User: What surface does this minibinder cover on its target, an MmcQ-like protein from Flavobacteriales?

Target: MTAHDRVVARLRAHCLAKPGTTEELPFDDRTLVFKVGGKMFCLLDAFEFEGCGMKCAPDRISELRAEFEGVTTGPYLNPKHWNSVHPEPFGDVPWEIFLDLVDHSYALVWQGLTKKVKLAIEERESGDEAFAT

Starting binder: HLKKYTPEEAAELNKILAKRMKEAIEKLKQFPDYDDIDLDKQEKLAEAAEKGEANSPKAIAMATRGLGFLLDMIETSKQLEKEEAEEEDDDDNQ

Predicted starting complex, target first:
């Protein structure tokens, strides 16, 4: 397993640990998309990983882009709501901050889910873990 | 990883992509929450395909991926709209 493959595996594990997360290839055979409640929160090129697309609060977007060269616009997603984030060694974003930004994206997408979808996810997660009788 | 096309294959794909992308863009505009997609960029990709200006393997791959984003967002918007209608029914207790 290459260092590239290890980085991707760690990212996949981080995303999939979040409640209700699915891993999909909805566009092509290489764009890996993590969704919660059917909405994207993290997407990457599984073959040439350099970073991820992720959602970001409007008041944080410009500050992050000013602080890090590795935080940019992406080619497809609305730059008012989405960043392309490139962690070390691919860009200048430290790995800990990169994962915090993934968490931020997940939280934003979660906040936009309906009550019914949130409850369905929470019931499934309770059923997967031991449930006190 | 980029697929290469003959000039004839590229021209046919561009016609299909342009038509599909234009239809998807118009459908997506009918949903209030389509702001996750860069529609200006998608319109430019569709226009380039229509004019036969995007015939390289890279350009075709970009347009194909852009169509994928549009189609996925339409499906997501339909699902969200359906779930919101169901939530109102479930929560409506007059």
């Amino acid at each position: 397993m290459t260092a590239h493959d290890r980085v991707v595996a760690r990212l996949r594990a981080h995303c999939l640990a979040k409640p209700g997360t699915t891993e999909e290839l909805p566009f092509d055979d290489r764009t890996l998309v993590f969704k919660v409640g059917g909405k994207m929160f993290c997407l990457l090129d599984a073959f040439e990983f350099e970073g991820c697309g992720m959602k970001c609060a409007p008041d944080r977007i410009s500050e992050l882009r000013a602080e890090f060269e590795g935080v940019t616009t992406g080619p497809y997603l609305n730059p008012k709501h989405w960043n392309s984030v490139h962690p070390e060694p691919f860009g200048d974003v430290p790995w800990e901050i990169f994962l915090d930004l993934v968490d931020h994206s997940y939280a934003l997408v979660w906040q936009g889910l309906t009550k019914k979808v949130k409850l369905a996810i929470e019931e499934r997660e309770s059923g997967d873990e031991a449930f006190a009788t | 990883h980029l697929k290469k096309y003959t000039p004839e294959e590229a021209a046919e794909l561009n016609k299909i992509l342009a038509k599909r992308m234009k239809e998807a863009i118009e459908k997506l505009k009918q949903f209030p929450d389509y702001d996750d997609i860069d529609l200006d960029k998608q319109e430019k990709l569709a226009e380039a395909a229509e004019k036969g200006e995007a015939n390289s393997p890279k350009a075709i791959a970009m347009a194909t991926r852009g169509l994928g984003f549009l189609l996925d967002m339409i499906e997501t918007s339909k699902q969200l709209e359906k779930e919101e209608a169901e939530e109102e029914d479930d929560d409506d207790n007059q």

Expert: It covers a patch of loops and strands where the target's Phe27, Met40, Leu43, Tyr76 and Leu77 offer hydrophobic surface, bordered by the charged Asp28, Lys35 and Lys55. The binder lays helix 3 across this patch and runs a loop alongside target residues 76 to 82. All structures and binding effects discussed here are computed, with none measured.

User: The template is the best design so far, initially the starting one. What happens in trial 1, with I37L and F69S?

Expert: The binder's loop residue Ile37 grazes target residues 76 to 78, while Phe69, on helix 3, rests against all five hydrophobic residues. Predicted affinity falls sharply, and no reliable binding mode emerges. Serine probably leaves the patch uncovered, though I37L may contribute.

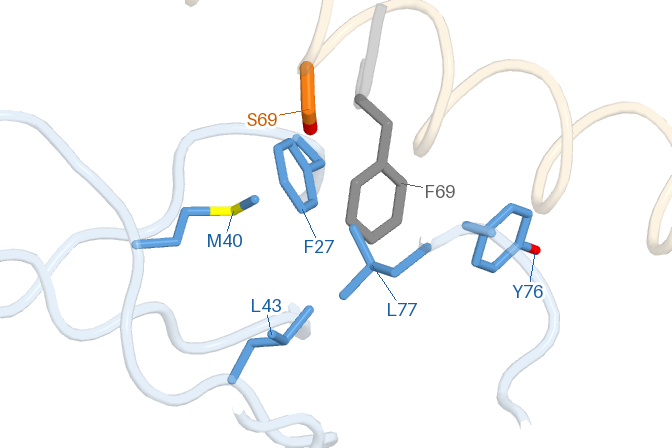
F69S near target Phe27, Met40 and Tyr76, with the old side chain gray, the new one orange and target residues blue. Dashes in these pictures mark polar contacts in a single prediction; the text counts only contacts that most of the models share.

User: What about D35L and D38T in trial 2?

Expert: Both lie in the binder's loop. Asp35 hydrogen-bonds to target Asn78 and His81, while Asp38 pairs backbones with target Tyr76 and touches Pro79. The variant is expected to be a much weaker binder. It cannot be placed with confidence, perhaps because the aspartates help shape the loop.

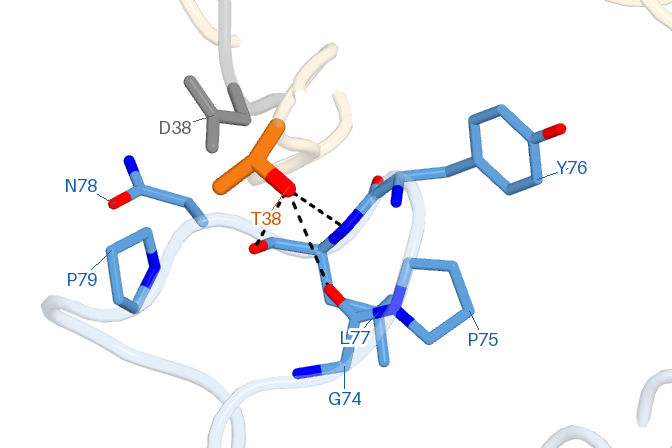
D38T beside target Tyr76, Asn78 and Pro79.

User: And T64Q with F69M in trial 3?

Expert: On helix 3, Thr64 has no lasting target contact, and Phe69 covers the hydrophobic patch. Predicted affinity rises greatly, making this variant the template. Gln64 brushes target Phe27, Met69 lies against Phe27 and Tyr76, and the binder's Arg65 gains contact with Phe27. Flexible methionine may fit these rings more comfortably, but neither mutation can be credited alone.

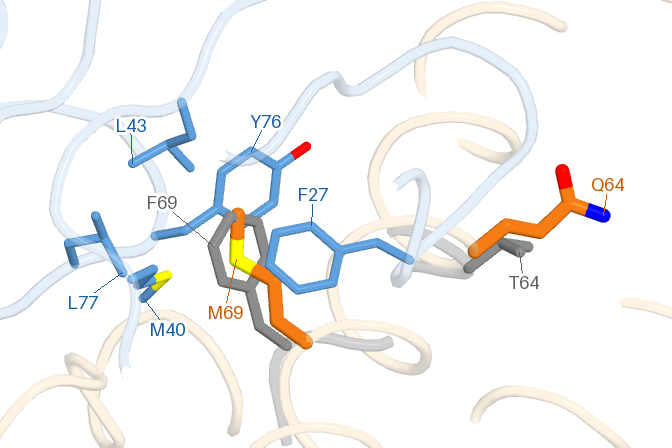
F69M and T64Q with target Phe27, Met40 and Tyr76.

User: How does trial 4 go, with R65D and M69Y?

Expert: Arg65, on helix 3, forms salt bridges with target Asp28 and Asp45 and a hydrogen bond with Thr31. Like Met69, it also leans on target Phe27 and Tyr76. The pair is predicted to impair binding severely, leaving the placement uncertain. Aspartate would likely repel the target's acids, and tyrosine may crowd the patch.

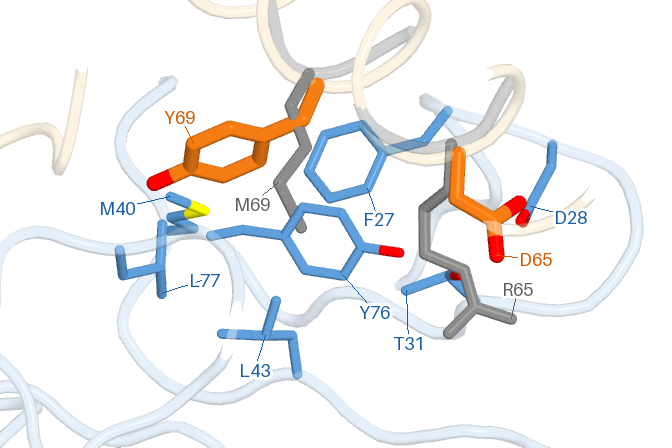
R65D and M69Y near target Phe27, Asp28 and Tyr76.

User: Trial 5 combines D35H and R65G. What follows?

Expert: The binder's Asp35 holds target His81, and Arg65 reaches the target's two aspartates. Predicted affinity is far lower, with no dependable model of the complex. Glycine cannot replace the salt bridges and may also loosen the helix.

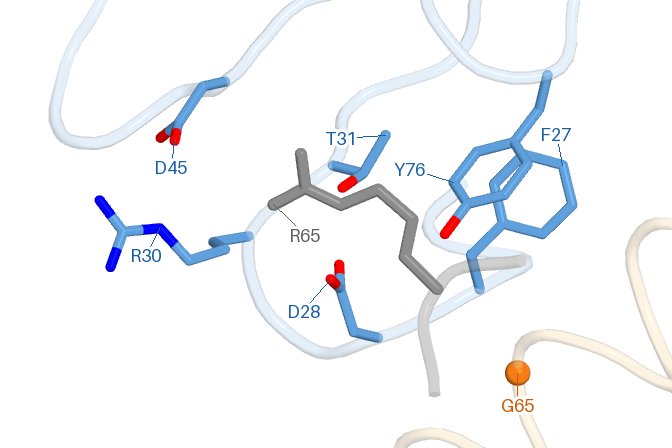
R65G with target Asp28, Thr31 and Asp45.

User: What do D38Y and K41M do in trial 6?

Expert: Asp38 lies along target Tyr76, Leu77 and Pro79. Lys41, on binder helix 2, hydrogen-bonds to the backbone of target Gly74 and touches Pro75. This variant is far inferior by the score. Its position is unresolved, but methionine cannot donate lysine's hydrogen bond, and tyrosine may disturb the loop.

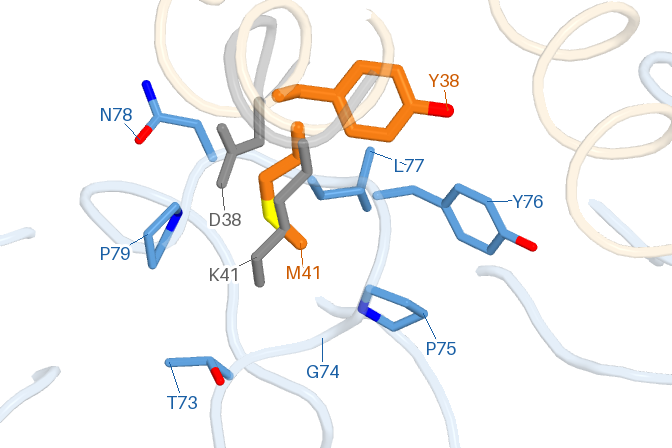
D38Y and K41M near target Gly74, Pro75 and Tyr76.

User: And trial 7, M73Q with E84R?

Expert: Both helix 3 residues make only glancing contact, Met73 with target Met40 and Glu84 with target Thr114. The mutations are predicted to improve binding, and both join the template. Gln73 settles against Met40, while Arg84 skims target Gly112 and Thr114. Closer packing may help, but these modest changes do not reveal which mutation matters.

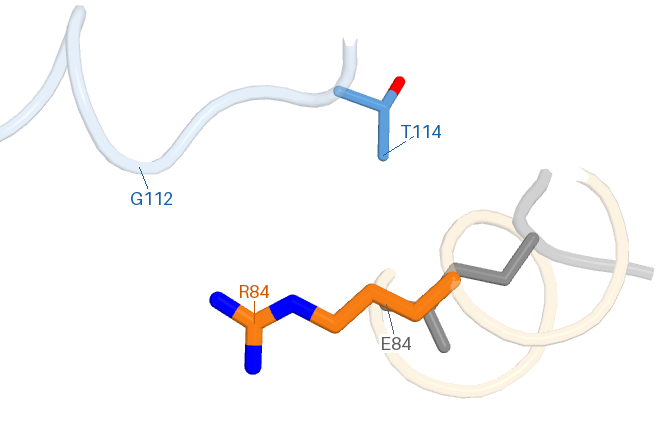
E84R beside target Gly112 and Thr114.

User: What comes of D35G and M69D in trial 8?

Expert: Asp35 bonds to target Asn78 and His81, and Met69 now touches target Phe27, Tyr76 and Leu77. Predicted affinity falls steeply, and no trustworthy arrangement appears. Burying a charge against hydrophobic residues is probably costly, and glycine may slacken the loop.

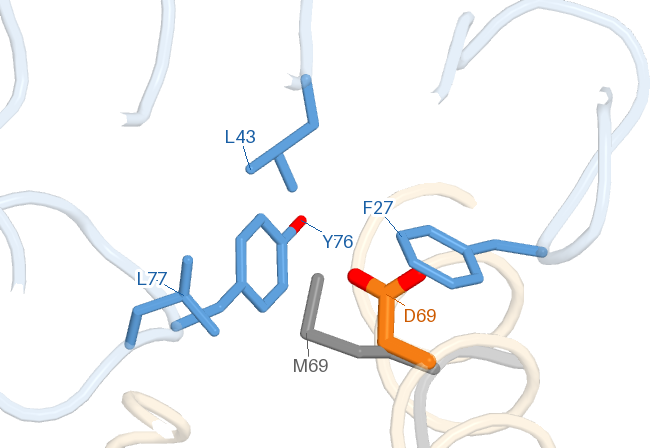
M69D near target Phe27, Tyr76 and Leu77.

User: How about I37E and R65A in trial 9's place on the same template, or does that trial carry D38I and K41M?

Expert: Trial 9 carries D38I and K41M. Asp38 and Lys41 hydrogen-bond to the target backbone at Tyr76 and Gly74, respectively. A much weaker binder is expected, with no clear docking position. Branched isoleucine may strain the loop while methionine forfeits a bond, though their effects cannot be separated.

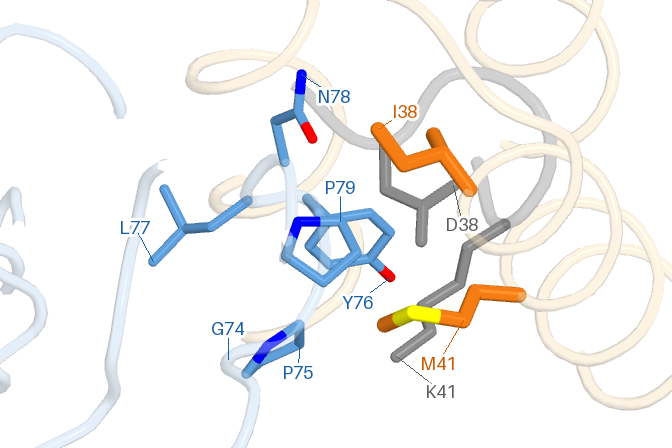
D38I and K41M with target Gly74, Tyr76 and Pro79.

User: Then what of I37E and R65A, in trial 10?

Expert: Ile37 lightly contacts target residues 76 to 78, and Arg65 pairs with target Asp28 and Asp45. Predicted affinity is much lower. The binder sits differently, with Glu37 grazing target Lys80 and Ala65 against target Phe27. Lost salt bridges and a new loop charge could both favor the shift.

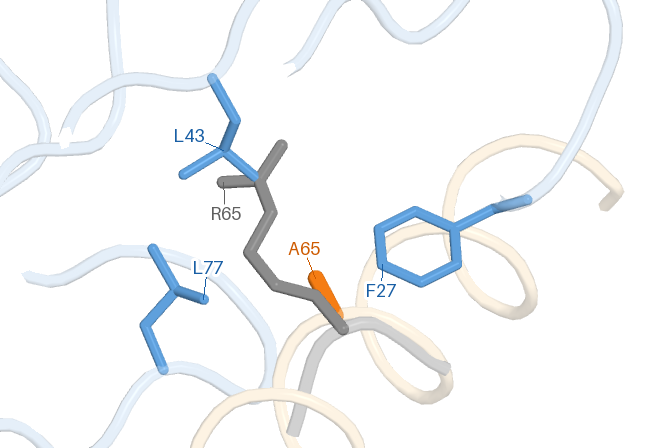
R65A near target Phe27, Leu43 and Leu77, with the old binder overlaid on the new pose.

User: Trial 11 has D35L and R65H. How does it compare?

Expert: Asp35 engages target Asn78 and His81, and Arg65 engages target Asp28, Thr31 and Asp45. The variant is inferior by the score. Leu35 keeps the backbone bond to Asn78 but loses His81. His65 still touches the target's aromatic rings and hydrogen-bonds to Asp28 and Thr31, without salt bridges, so it seems only a partial substitute for arginine.

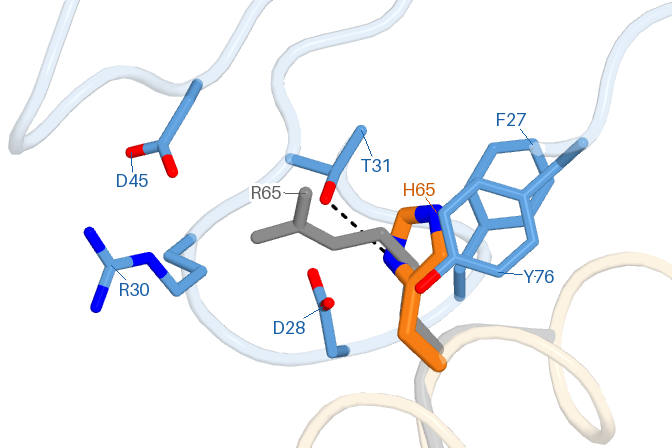
R65H with target Phe27, Asp28 and Thr31.

User: What happens with D36W and G68F in trial 12?

Expert: The binder's loop residue Asp36 forms a salt bridge with target Lys55 and hydrogen bonds with Trp82 and Asn78. Gly68, on helix 3, just reaches target Pro26 and Phe27. Predicted affinity falls a long way. Trp36 keeps the backbone bond to Asn78 and meets target Phe27, Met40, Leu77 and Trp82, while Phe68 presses on Phe27. Binder Asp35 switches from His81 to Lys55. The added packing apparently cannot repay the disrupted polar network.

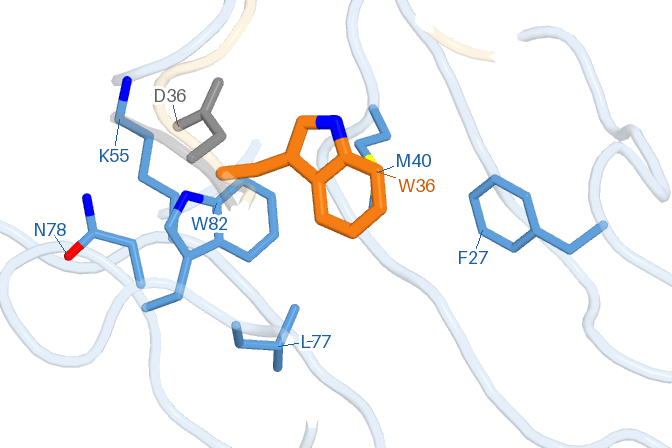
D36W among target Lys55, Asn78 and Trp82.

User: And M69I with T76W in trial 13?

Expert: Met69 sits on target Phe27, Tyr76 and Leu77, while the binder's Thr76, further along helix 3, brushes target Gly38 and Lys39. This variant is expected to be a weaker binder. Ile69 keeps both rings but loses Leu77, and Trp76 lies against target Gly38, Lys39 and Leu113. Contacts with target Pro26 and Met40 disappear, suggesting that branching or bulk nudges the helix.

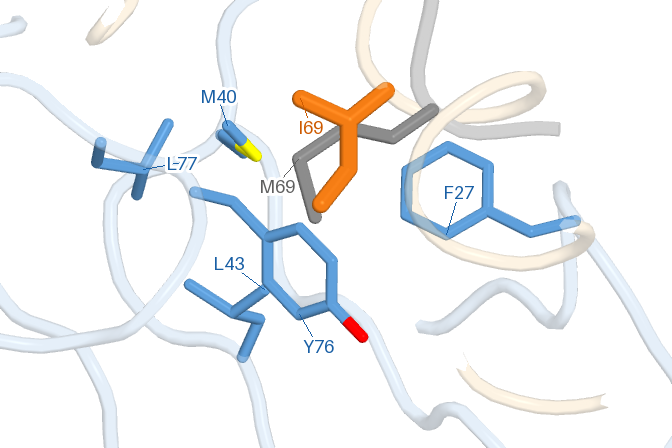
M69I with target Phe27, Tyr76 and Leu77.

User: What does trial 14 show for D35L and E87F?

Expert: Asp35 bonds to target Asn78 and His81. Glu87, late in helix 3, touches target Thr114 and hydrogen-bonds to the Lys115 backbone. Predicted affinity is lower. Leu35 scarcely reaches Asn78, Phe87 finds no steady partner, and binder Asp36 loses its salt bridge to target Lys55. Both sites seem better suited to polar side chains.

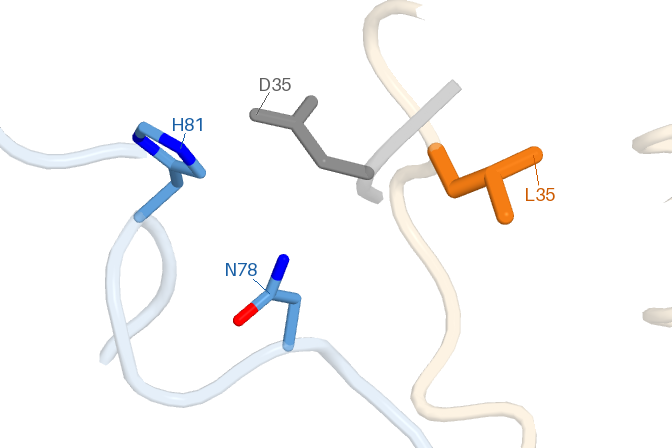
D35L beside target Asn78 and His81.

User: How do G68Y and D72N fare in trial 15?

Expert: Gly68 grazes target Pro26 and Phe27. Asp72, a helical turn away, rests on both and forms a salt bridge with target Lys35. The mutations are predicted to impair binding greatly. Tyr68 packs against Pro26 and Phe27, Asn72 retains only a hydrogen bond to Lys35, and binder Arg65 loses target Asp45. Lost charge pairing, crowding or both may be responsible.

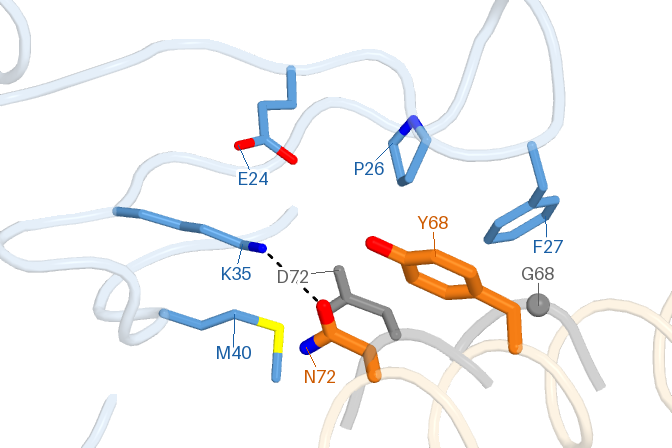
D72N and G68Y near target Pro26, Phe27 and Lys35.

User: What about trial 16, D38L with D72W?

Expert: Asp38 pairs backbones with target Tyr76, and Asp72 pairs charges with target Lys35. By the score, the variant is far inferior. Leu38 preserves the backbone bond and touches target Leu77 and Pro79. Trp72 contacts target Phe27, Lys35 and Met40 without a salt bridge, and binder Lys41 releases target Gly74. Hydrophobic contact again appears a poor exchange for polar bonds.

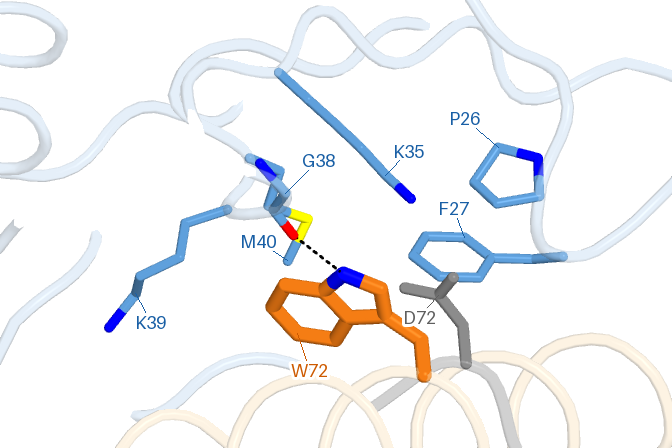
D72W with target Phe27, Lys35 and Met40.

User: Trial 17 brings D36H and R65Y. What is predicted?

Expert: Asp36 forms a salt bridge with target Lys55, as Arg65 does with target Asp28 and Asp45. Predicted affinity falls heavily, and the binder has no convincing placement. Removing charge pairs from both loop and helix is a plausible cause.

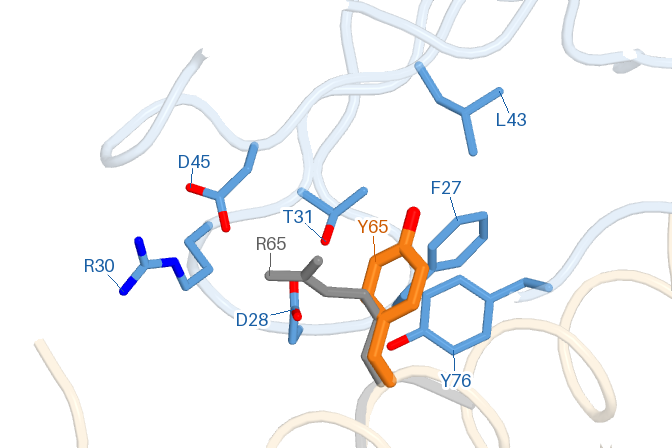
R65Y near target Asp28, Asp45 and Tyr76.

User: And D38I with G66Y in trial 18?

Expert: Asp38 bonds to the backbone of target Tyr76, a residue that Gly66 on binder helix 3 only skims. The result is expected to be a far weaker binder. Both new side chains contact Tyr76, and Ile38 also meets target Leu77 and Pro79, but the backbone pairing is gone. So are the bonds to target Gly74 and Asp45, suggesting that extra bulk displaces neighboring contacts.

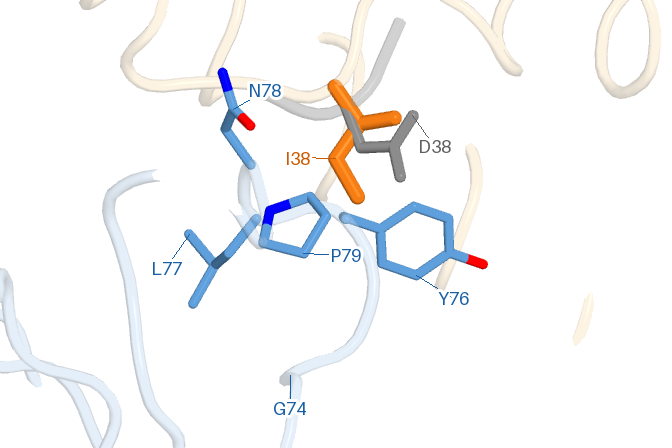
D38I beside target Tyr76, Leu77 and Pro79.

User: Which design ranks highest overall?

Expert: The template from trial 7, carrying T64Q, F69M, M73Q and E84R. Its predicted affinity is far higher than the starting design's, and its interface is modelled with confidence.

Final binder: HLKKYTPEEAAELNKILAKRMKEAIEKLKQFPDYDDIDLDKQEKLAEAAEKGEANSPKAIAMAQRGLGMLLDQIETSKQLEKERAEEEDDDDNQ

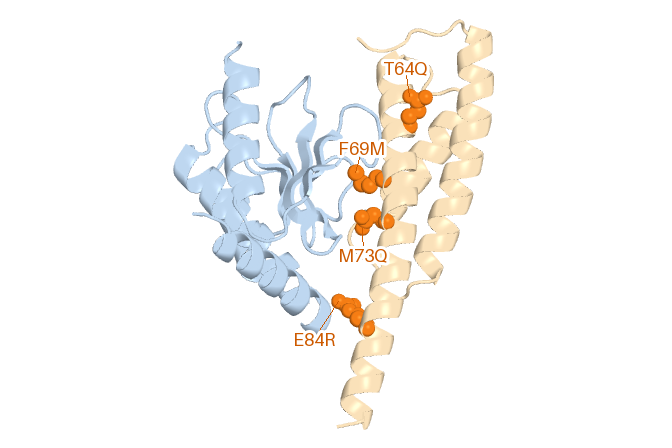
The whole final complex, with the target pale blue, the binder pale orange and side chains that differ from the start as orange spheres.

User: What does this target want from a binder?

Expert: The predictions favor moderate hydrophobic packing surrounded by matched charges, although paired mutations leave individual roles inferred. On binder helix 3, that means flexible Met69 against target Phe27, Tyr76 and Leu77, positive Arg65 reaching target Asp28 and Asp45, and acidic Asp72 facing target Lys35. Gln73 against target Met40 and Glu87 at target Lys115 extend the interface.

In the binder's loop, they favor small acidic residues: Asp35 for target His81, Asp36 for target Lys55 and Trp82, and Asp38 along the target's Tyr76 backbone. Nearby, Lys41 supplies a hydrogen bond to target Gly74.

They disfavor serine or aspartate at binder position 69, aromatic bulk in place of Gly66 or Gly68, and trading salt bridges or hydrogen bonds for large hydrophobic side chains, even ones that touch more of the target.